Fitting a nanobody to the strands of an SRPBCC protein

How can a binder cover hydrophobic side chains while accommodating the acidic and polar groups around them? That is the problem posed by a site, made mostly of strands, on an SRPBCC domain-containing protein from Micrococcaceae. All structures and binding changes here are computed predictions, not observations.

Target sequence: MTDMPLFSHAPQDKPETDAQQPNTLVRVEAIVPVDILNACEGLVDYTDLWWPRNQRLSTDPEAQLVWDENSLFEIDEQGNVYLWGHNHGSEPPLKISILLENEAFPQHIATFTFTPHGAQSTRVDIRAEAPRPNHRITSSIWRDVLQSYSTFMGNRERAQRT

Starting nanobody: QVQLVESGGGLVQAGGSLRLSCAASGYTDSIVFMGWYRQAPGKERELVAGIFVKSGITYYADSVKGRFTISRDNAKNTVYLQMNSLKPEDTAVYYCAAVSLLGELERYWGQGTQVTVSS

In silico complex, binder last:
Amino acid sequence: MTDMPLFSHAPQDKPETDAQQPNTLVRVEAIVPVDILNACEGLVDYTDLWWPRNQRLSTDPEAQLVWDENSLFEIDEQGNVYLWGHNHGSEPPLKISILLENEAFPQHIATFTFTPHGAQSTRVDIRAEAPRPNHRITSSIWRDVLQSYSTFMGNRERAQRT
Amino acid sequence: QVQLVESGGGLVQAGGSLRLSCAASGYTDSIVFMGWYRQAPGKERELVAGIFVKSGITYYADSVKGRFTISRDNAKNTVYLQMNSLKPEDTAVYYCAAVSLLGELERYWGQGTQVTVSS
């Protein structure tokens, strides 16, 4: 029987919320080499070009993501339509927030915030939250999202300079 | 709960034009996407053109780009397919489809209209 010593410099990683299956929360961030307006445009107007393909709902490699006003859909070449989610209190160009409602991201709220980081750079933060522990919400998934976005924004900046 | 009625099909010579119409009725406020599909004998049904109803964003099969145009009359819940420069390969039954979002996505089909393009 191992009684717990007062050992614990182990942090209290999740105070009172741990006892009731608290929300899963992931935060990741990166710097992109464009100003805020371009960072927000790249996220919203070009979502299809950078969201990781291995996270798409259709197996069709030509499937596209599209914003239809306040709803995000995926459509494949056969015309199958999949719901991804809805705008959730976005304030462009400072914040884009999405309530994701699909099997890859059930009940996730993903919030992208854009903060100036010099005249031609932007800090992009992703805060992803789900109301219950979920095996599919991990730092690696959301780091992949941010990495794909950041790679896209870096490629766009280089193209615009030449 | 969504009914779709197509019209405008027929026989036309190659190089000619046709305009298909699809009127939606019933619970039309929940429609988020409308499209035209076609099925030629011995082939699978394929998307020809589609339109998201709020944004007006359109999609086209590669085989019809530049020749076909989908459009929507929001007031009448009607989509159109303007088909120009028709080819014999465009011969098929053309189906209208609608996708509604009311809790879940649901798809509805019309009965189809024949388009025949002769050489």

Numbering is sequential along each chain, not by an antibody scheme. The target offers Val66, Phe73, Ile75, Val81, Tyr82 and Leu83 for packing, alongside acidic residues such as Asp68 and Glu77. The nanobody meets the site with its three binding loops, CDR1 to CDR3, and part of its framework. Each round starts from the current lead, the best design so far, and is compared with it.

Q: What does I57T do in the binder's CDR2?

A: It ranks higher and becomes the current lead. Threonine touches target Val66, just as isoleucine does, so the contacts do not explain the gain. A smaller, more polar side chain may suit this spot.

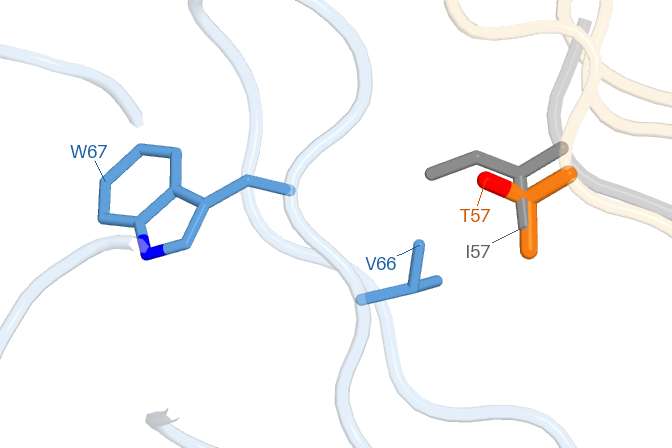
I57T with target Val66 and Trp67, showing the old side chain in gray, the new in orange and the target in blue. Each close-up shows one of several predicted models, with close polar atoms joined by dashes; the text counts only contacts that most of the models share.

Q: How does L105F in CDR3 fare?

A: It ranks far lower. Leucine lies against target Val81, Tyr82 and Leu83, while phenylalanine keeps only Leu83 and adds Phe73. Binder Phe52 also loses target Val81, and binder Leu101 loses target Leu83. The rigid ring seems to disturb more packing than a new hydrogen bond from binder Arg107 to target Asn80 can repay.

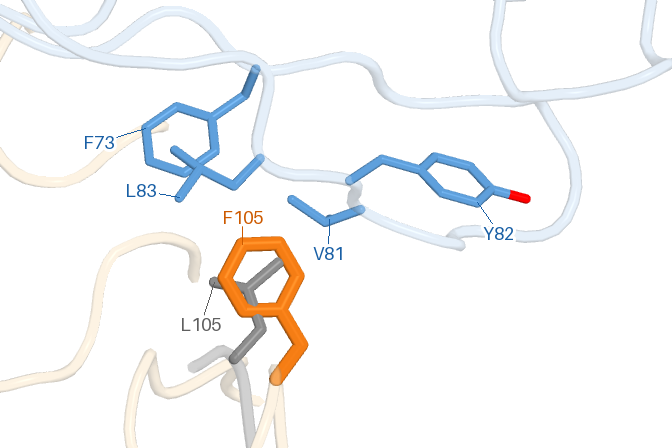
L105F with target Phe73, Val81, Tyr82 and Leu83.

Q: What about Y59F+L105W, in CDR2 and CDR3?

A: The pair ranks far lower. Both positions keep their target partners, with Phe59 adding Val66 and Trp105 adding Phe73, which binder Leu101 now reaches too. These extra contacts do not explain the drop, and this round alone cannot separate the replacements.

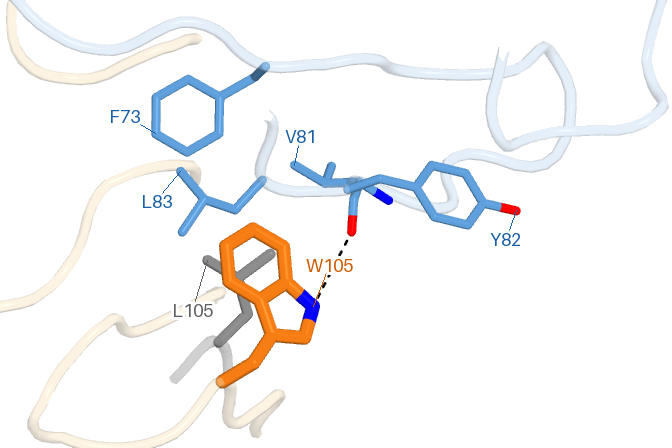
L105W with target Phe73, Val81, Tyr82 and Leu83.

Q: What follows from F33M in CDR1?

A: The design ranks lower. Phenylalanine spans target Ile75 and Val81, but methionine reaches only Ile75, and binder Phe52 loses Val81 as well. A broad ring probably covers this hydrophobic pair better than a flexible chain.

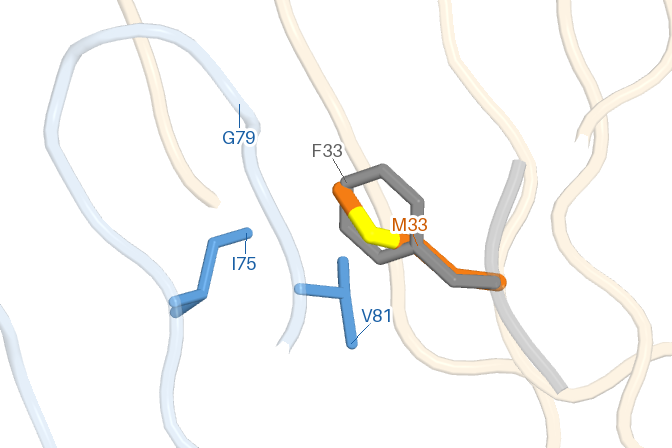
F33M with target Ile75, Gly79 and Val81.

Q: How does Y59F do alone?

A: It ranks higher and is kept. Without its hydroxyl, the ring retains target Gln64 and Ile75 and gains Val66, plausibly a better match to this largely nonpolar patch. This points to L105W as the cause of the earlier pair's drop.

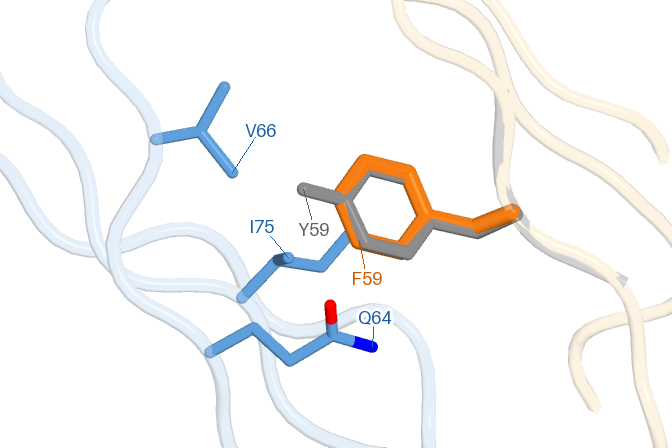
Y59F with target Gln64, Val66 and Ile75.

Q: And F59W at the same position?

A: This ranks far lower. Tryptophan trades target Gln64, Val66 and Ile75 for Glu77, suggesting that the larger ring cannot fit the patch. Binder Leu47 picks up target Ile75, but binder Phe52 loses target Val81.

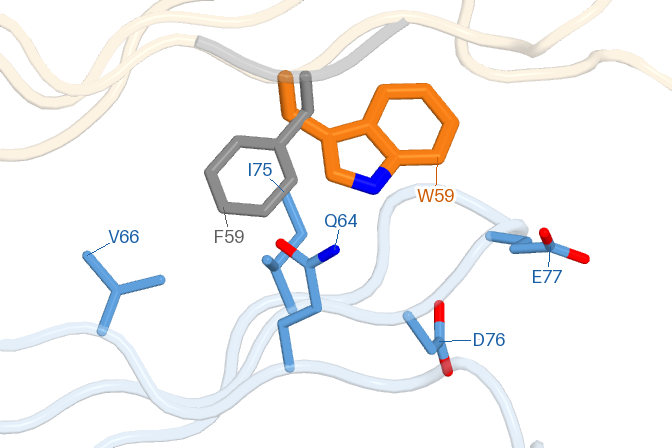
F59W with target Gln64, Val66, Ile75, Asp76 and Glu77.

Q: What happens with L101T+R107S in CDR3?

A: Together they rank lower. Leu101 rests on target Leu83, and Arg107 hydrogen-bonds to the backbone of target Gly79. Neither shorter, polar replacement holds a lasting contact, and either loss could be responsible.

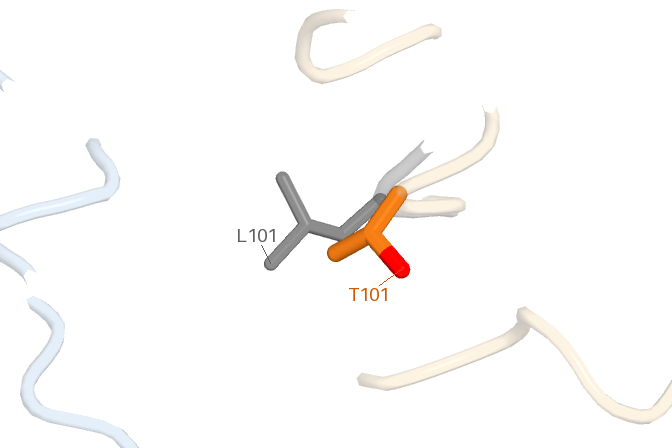
L101T, with the old binder overlaid on the new pose and no target residue close enough to draw.

Q: Where does S55G+R107W, in CDR2 and CDR3, land?

A: It ranks higher, and both replacements join the current lead. Gly55 gives up serine's side-chain hydrogen bond and packing with target Asp68 but keeps the backbone hydrogen bond. Trp107 exchanges arginine's bond to target Gly79 for packing against Asn80 and Val81. The added coverage may help, though neither replacement is tested alone.

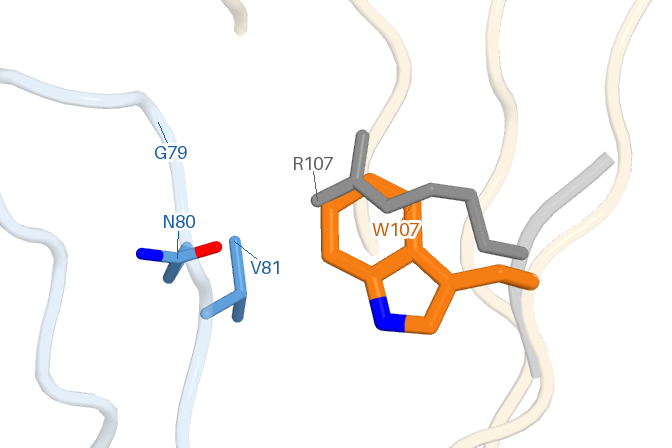
R107W with target Gly79, Asn80 and Val81.

Q: What comes of F33L+G55P, in CDR1 and CDR2?

A: The result ranks far lower. Leu33 only grazes target Ile75 and Val81. Pro55 touches target Asp68 but loses glycine's backbone hydrogen bond, consistent with proline having no amide hydrogen. Binder Lys54 also loses its backbone bond to Asp68, and binder Phe52 parts from Asp68 and Val81. Both replacements could contribute.

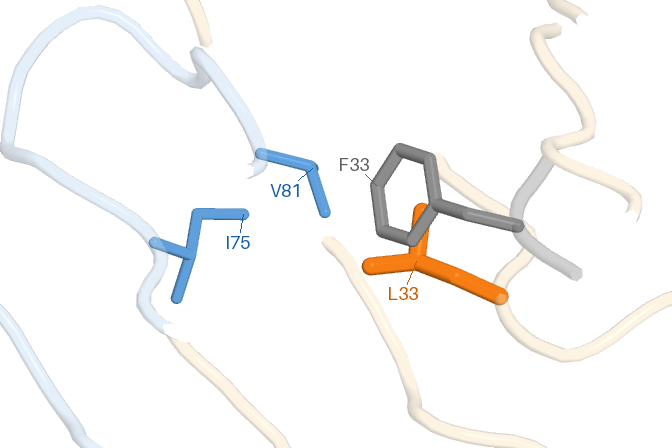
F33L with target Ile75 and Val81.

Q: How does F52K+G56K in CDR2 compare?

A: It ranks far lower, and no reliable bound arrangement emerges. In the current lead, Phe52 touches target Val66, Asp68, Phe73, Ile75 and Val81, while Gly56 just brushes Asp68. Putting a charge on that mostly hydrophobic surface is probably costly, but crowding at position 56 could matter too.

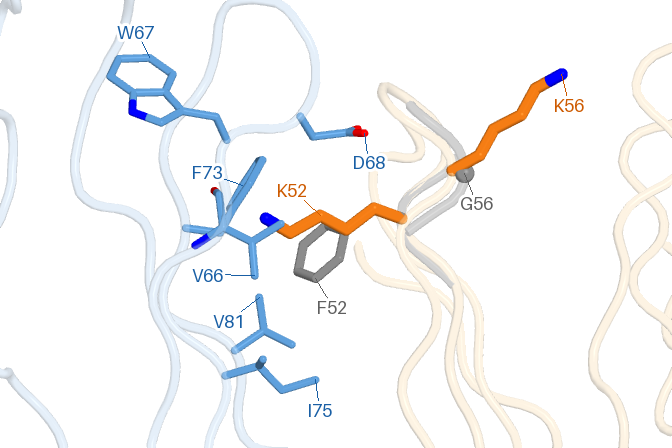
F52K+G56K overlaid on the earlier pose, with target Val66, Trp67, Asp68, Phe73, Ile75 and Val81.

Q: What about V32Q+F52I, in CDR1 and CDR2?

A: This pair also ranks far lower and cannot be placed with confidence. Polar glutamine replaces the valine that meets target Phe73, and isoleucine replaces the wide-reaching Phe52 ring. Hydrophobicity alone may not suffice at position 52, but the two effects cannot be separated.

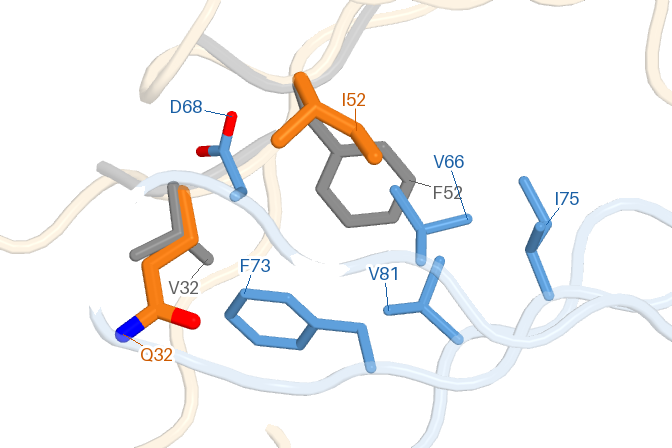
V32Q+F52I overlaid on the earlier pose, with target Val66, Asp68, Phe73, Ile75 and Val81.

Q: What does F33M+W107G, in CDR1 and CDR3, do?

A: It ranks far lower, with an uncertain position on the target. Gone are the rings covering target Ile75, Asn80 and Val81. F33M alone ranks lower in an earlier design, and removing tryptophan plausibly compounds that loss.

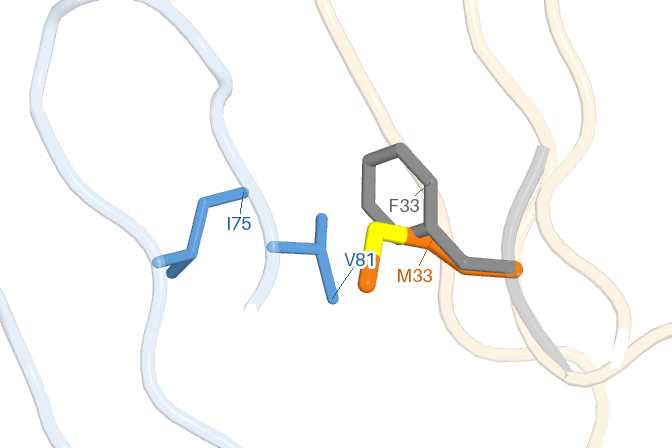
F33M overlaid on the earlier pose, with target Ile75 and Val81.

Q: How does T57F in CDR2 fare?

A: Phenylalanine ranks lower. Both residues touch target Val66, so the contacts offer no explanation. Threonine's advantage over both isoleucine and phenylalanine suggests a preference for small size or polarity.

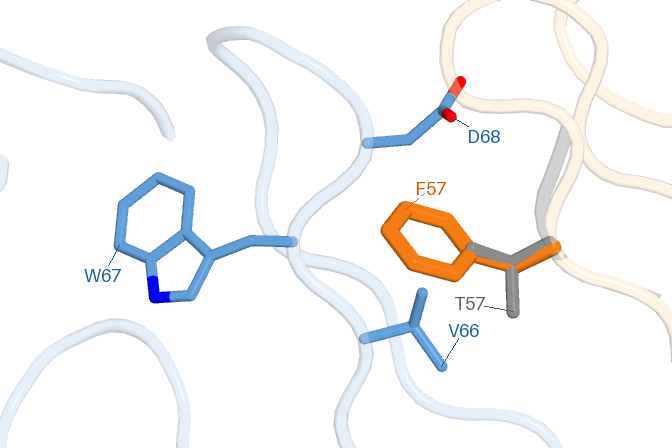
T57F with target Val66, Trp67 and Asp68.

Q: What is the effect of V32P in CDR1?

A: The variant ranks far lower. Proline keeps valine's contact with target Phe73, yet binder Phe52 loses target Val81 and binder Leu105 loses target Tyr82. Its constrained backbone may shift how the loops sit.

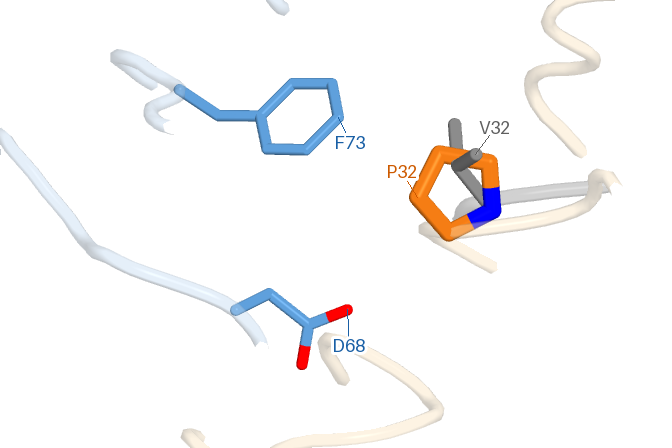
V32P with target Asp68 and Phe73.

Q: And V53I in CDR2?

A: It ranks about the same, so valine stays. Either side chain only skims target Asp68, which probably leaves the extra carbon little to do.

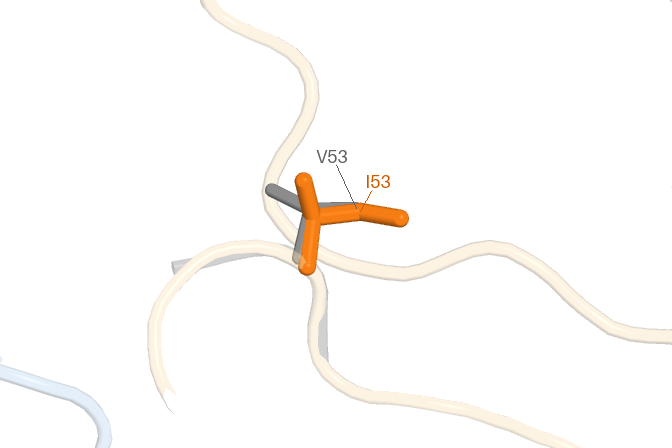
V53I, with no target residue close enough to draw.

Q: What happens with F59Y+W107R, which restores two starting residues?

A: The double reversal ranks lower. Tyr59 loses target Val66, and Arg107 swaps packing on target Asn80 and Val81 for its old bond to Gly79. This agrees with the gain from Y59F alone but leaves the share of position 107 unresolved.

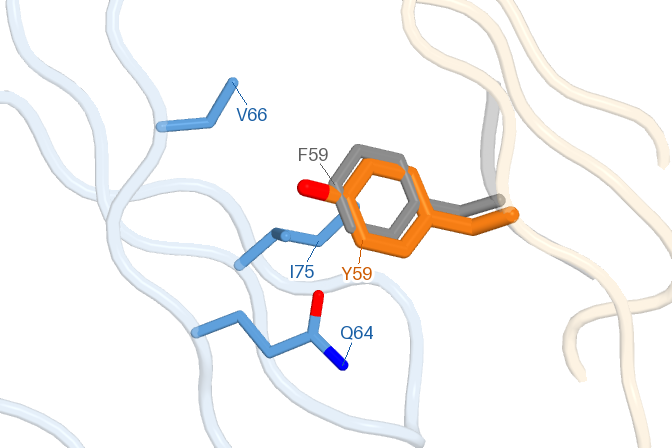
F59Y with target Gln64, Val66 and Ile75.

The best design overall carries S55G+I57T+Y59F+R107W and ranks far higher than the start. Its interface is confidently predicted, although binder Asp62 lies near the like charge of target Glu77.

Final sequence: QVQLVESGGGLVQAGGSLRLSCAASGYTDSIVFMGWYRQAPGKERELVAGIFVKGGTTFYADSVKGRFTISRDNAKNTVYLQMNSLKPEDTAVYYCAAVSLLGELEWYWGQGTQVTVSS

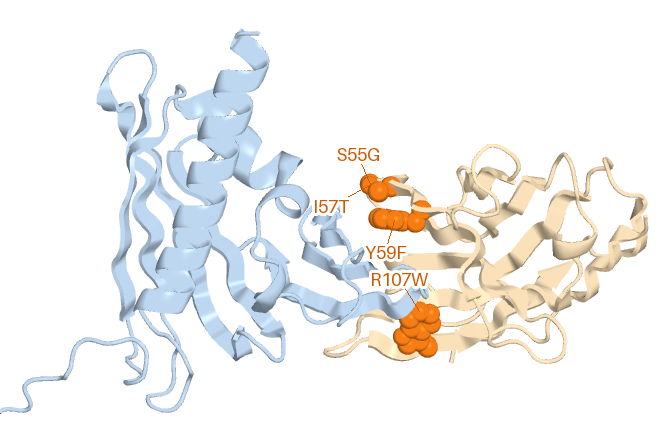
The final complex, with the target in pale blue, the binder in pale orange and side chains that differ from the start as orange spheres.

The predictions favor a binder that covers the target's hydrophobic strands with closely fitted side chains: Phe52 across the middle, Phe33 over target Ile75 and Val81, Phe59 reaching target Val66, and Leu105 along target Val81 to Leu83. Binder Val32 and Leu101 add nonpolar contacts, and small, polar threonine is preferred at 57. Gly55 and Trp107 are favored as a pair, with the backbones of binder residues 54 and 55 bonded to target Asp68.

The predictions argue against aromatic rings at binder positions 57 and 105, tryptophan at 59, methionine at 33 and proline at 32. On the evidence of paired replacements only, they also discourage replacing Phe52, placing proline at 55, or shortening 101 and 107. At this site, fit appears to matter more than added bulk.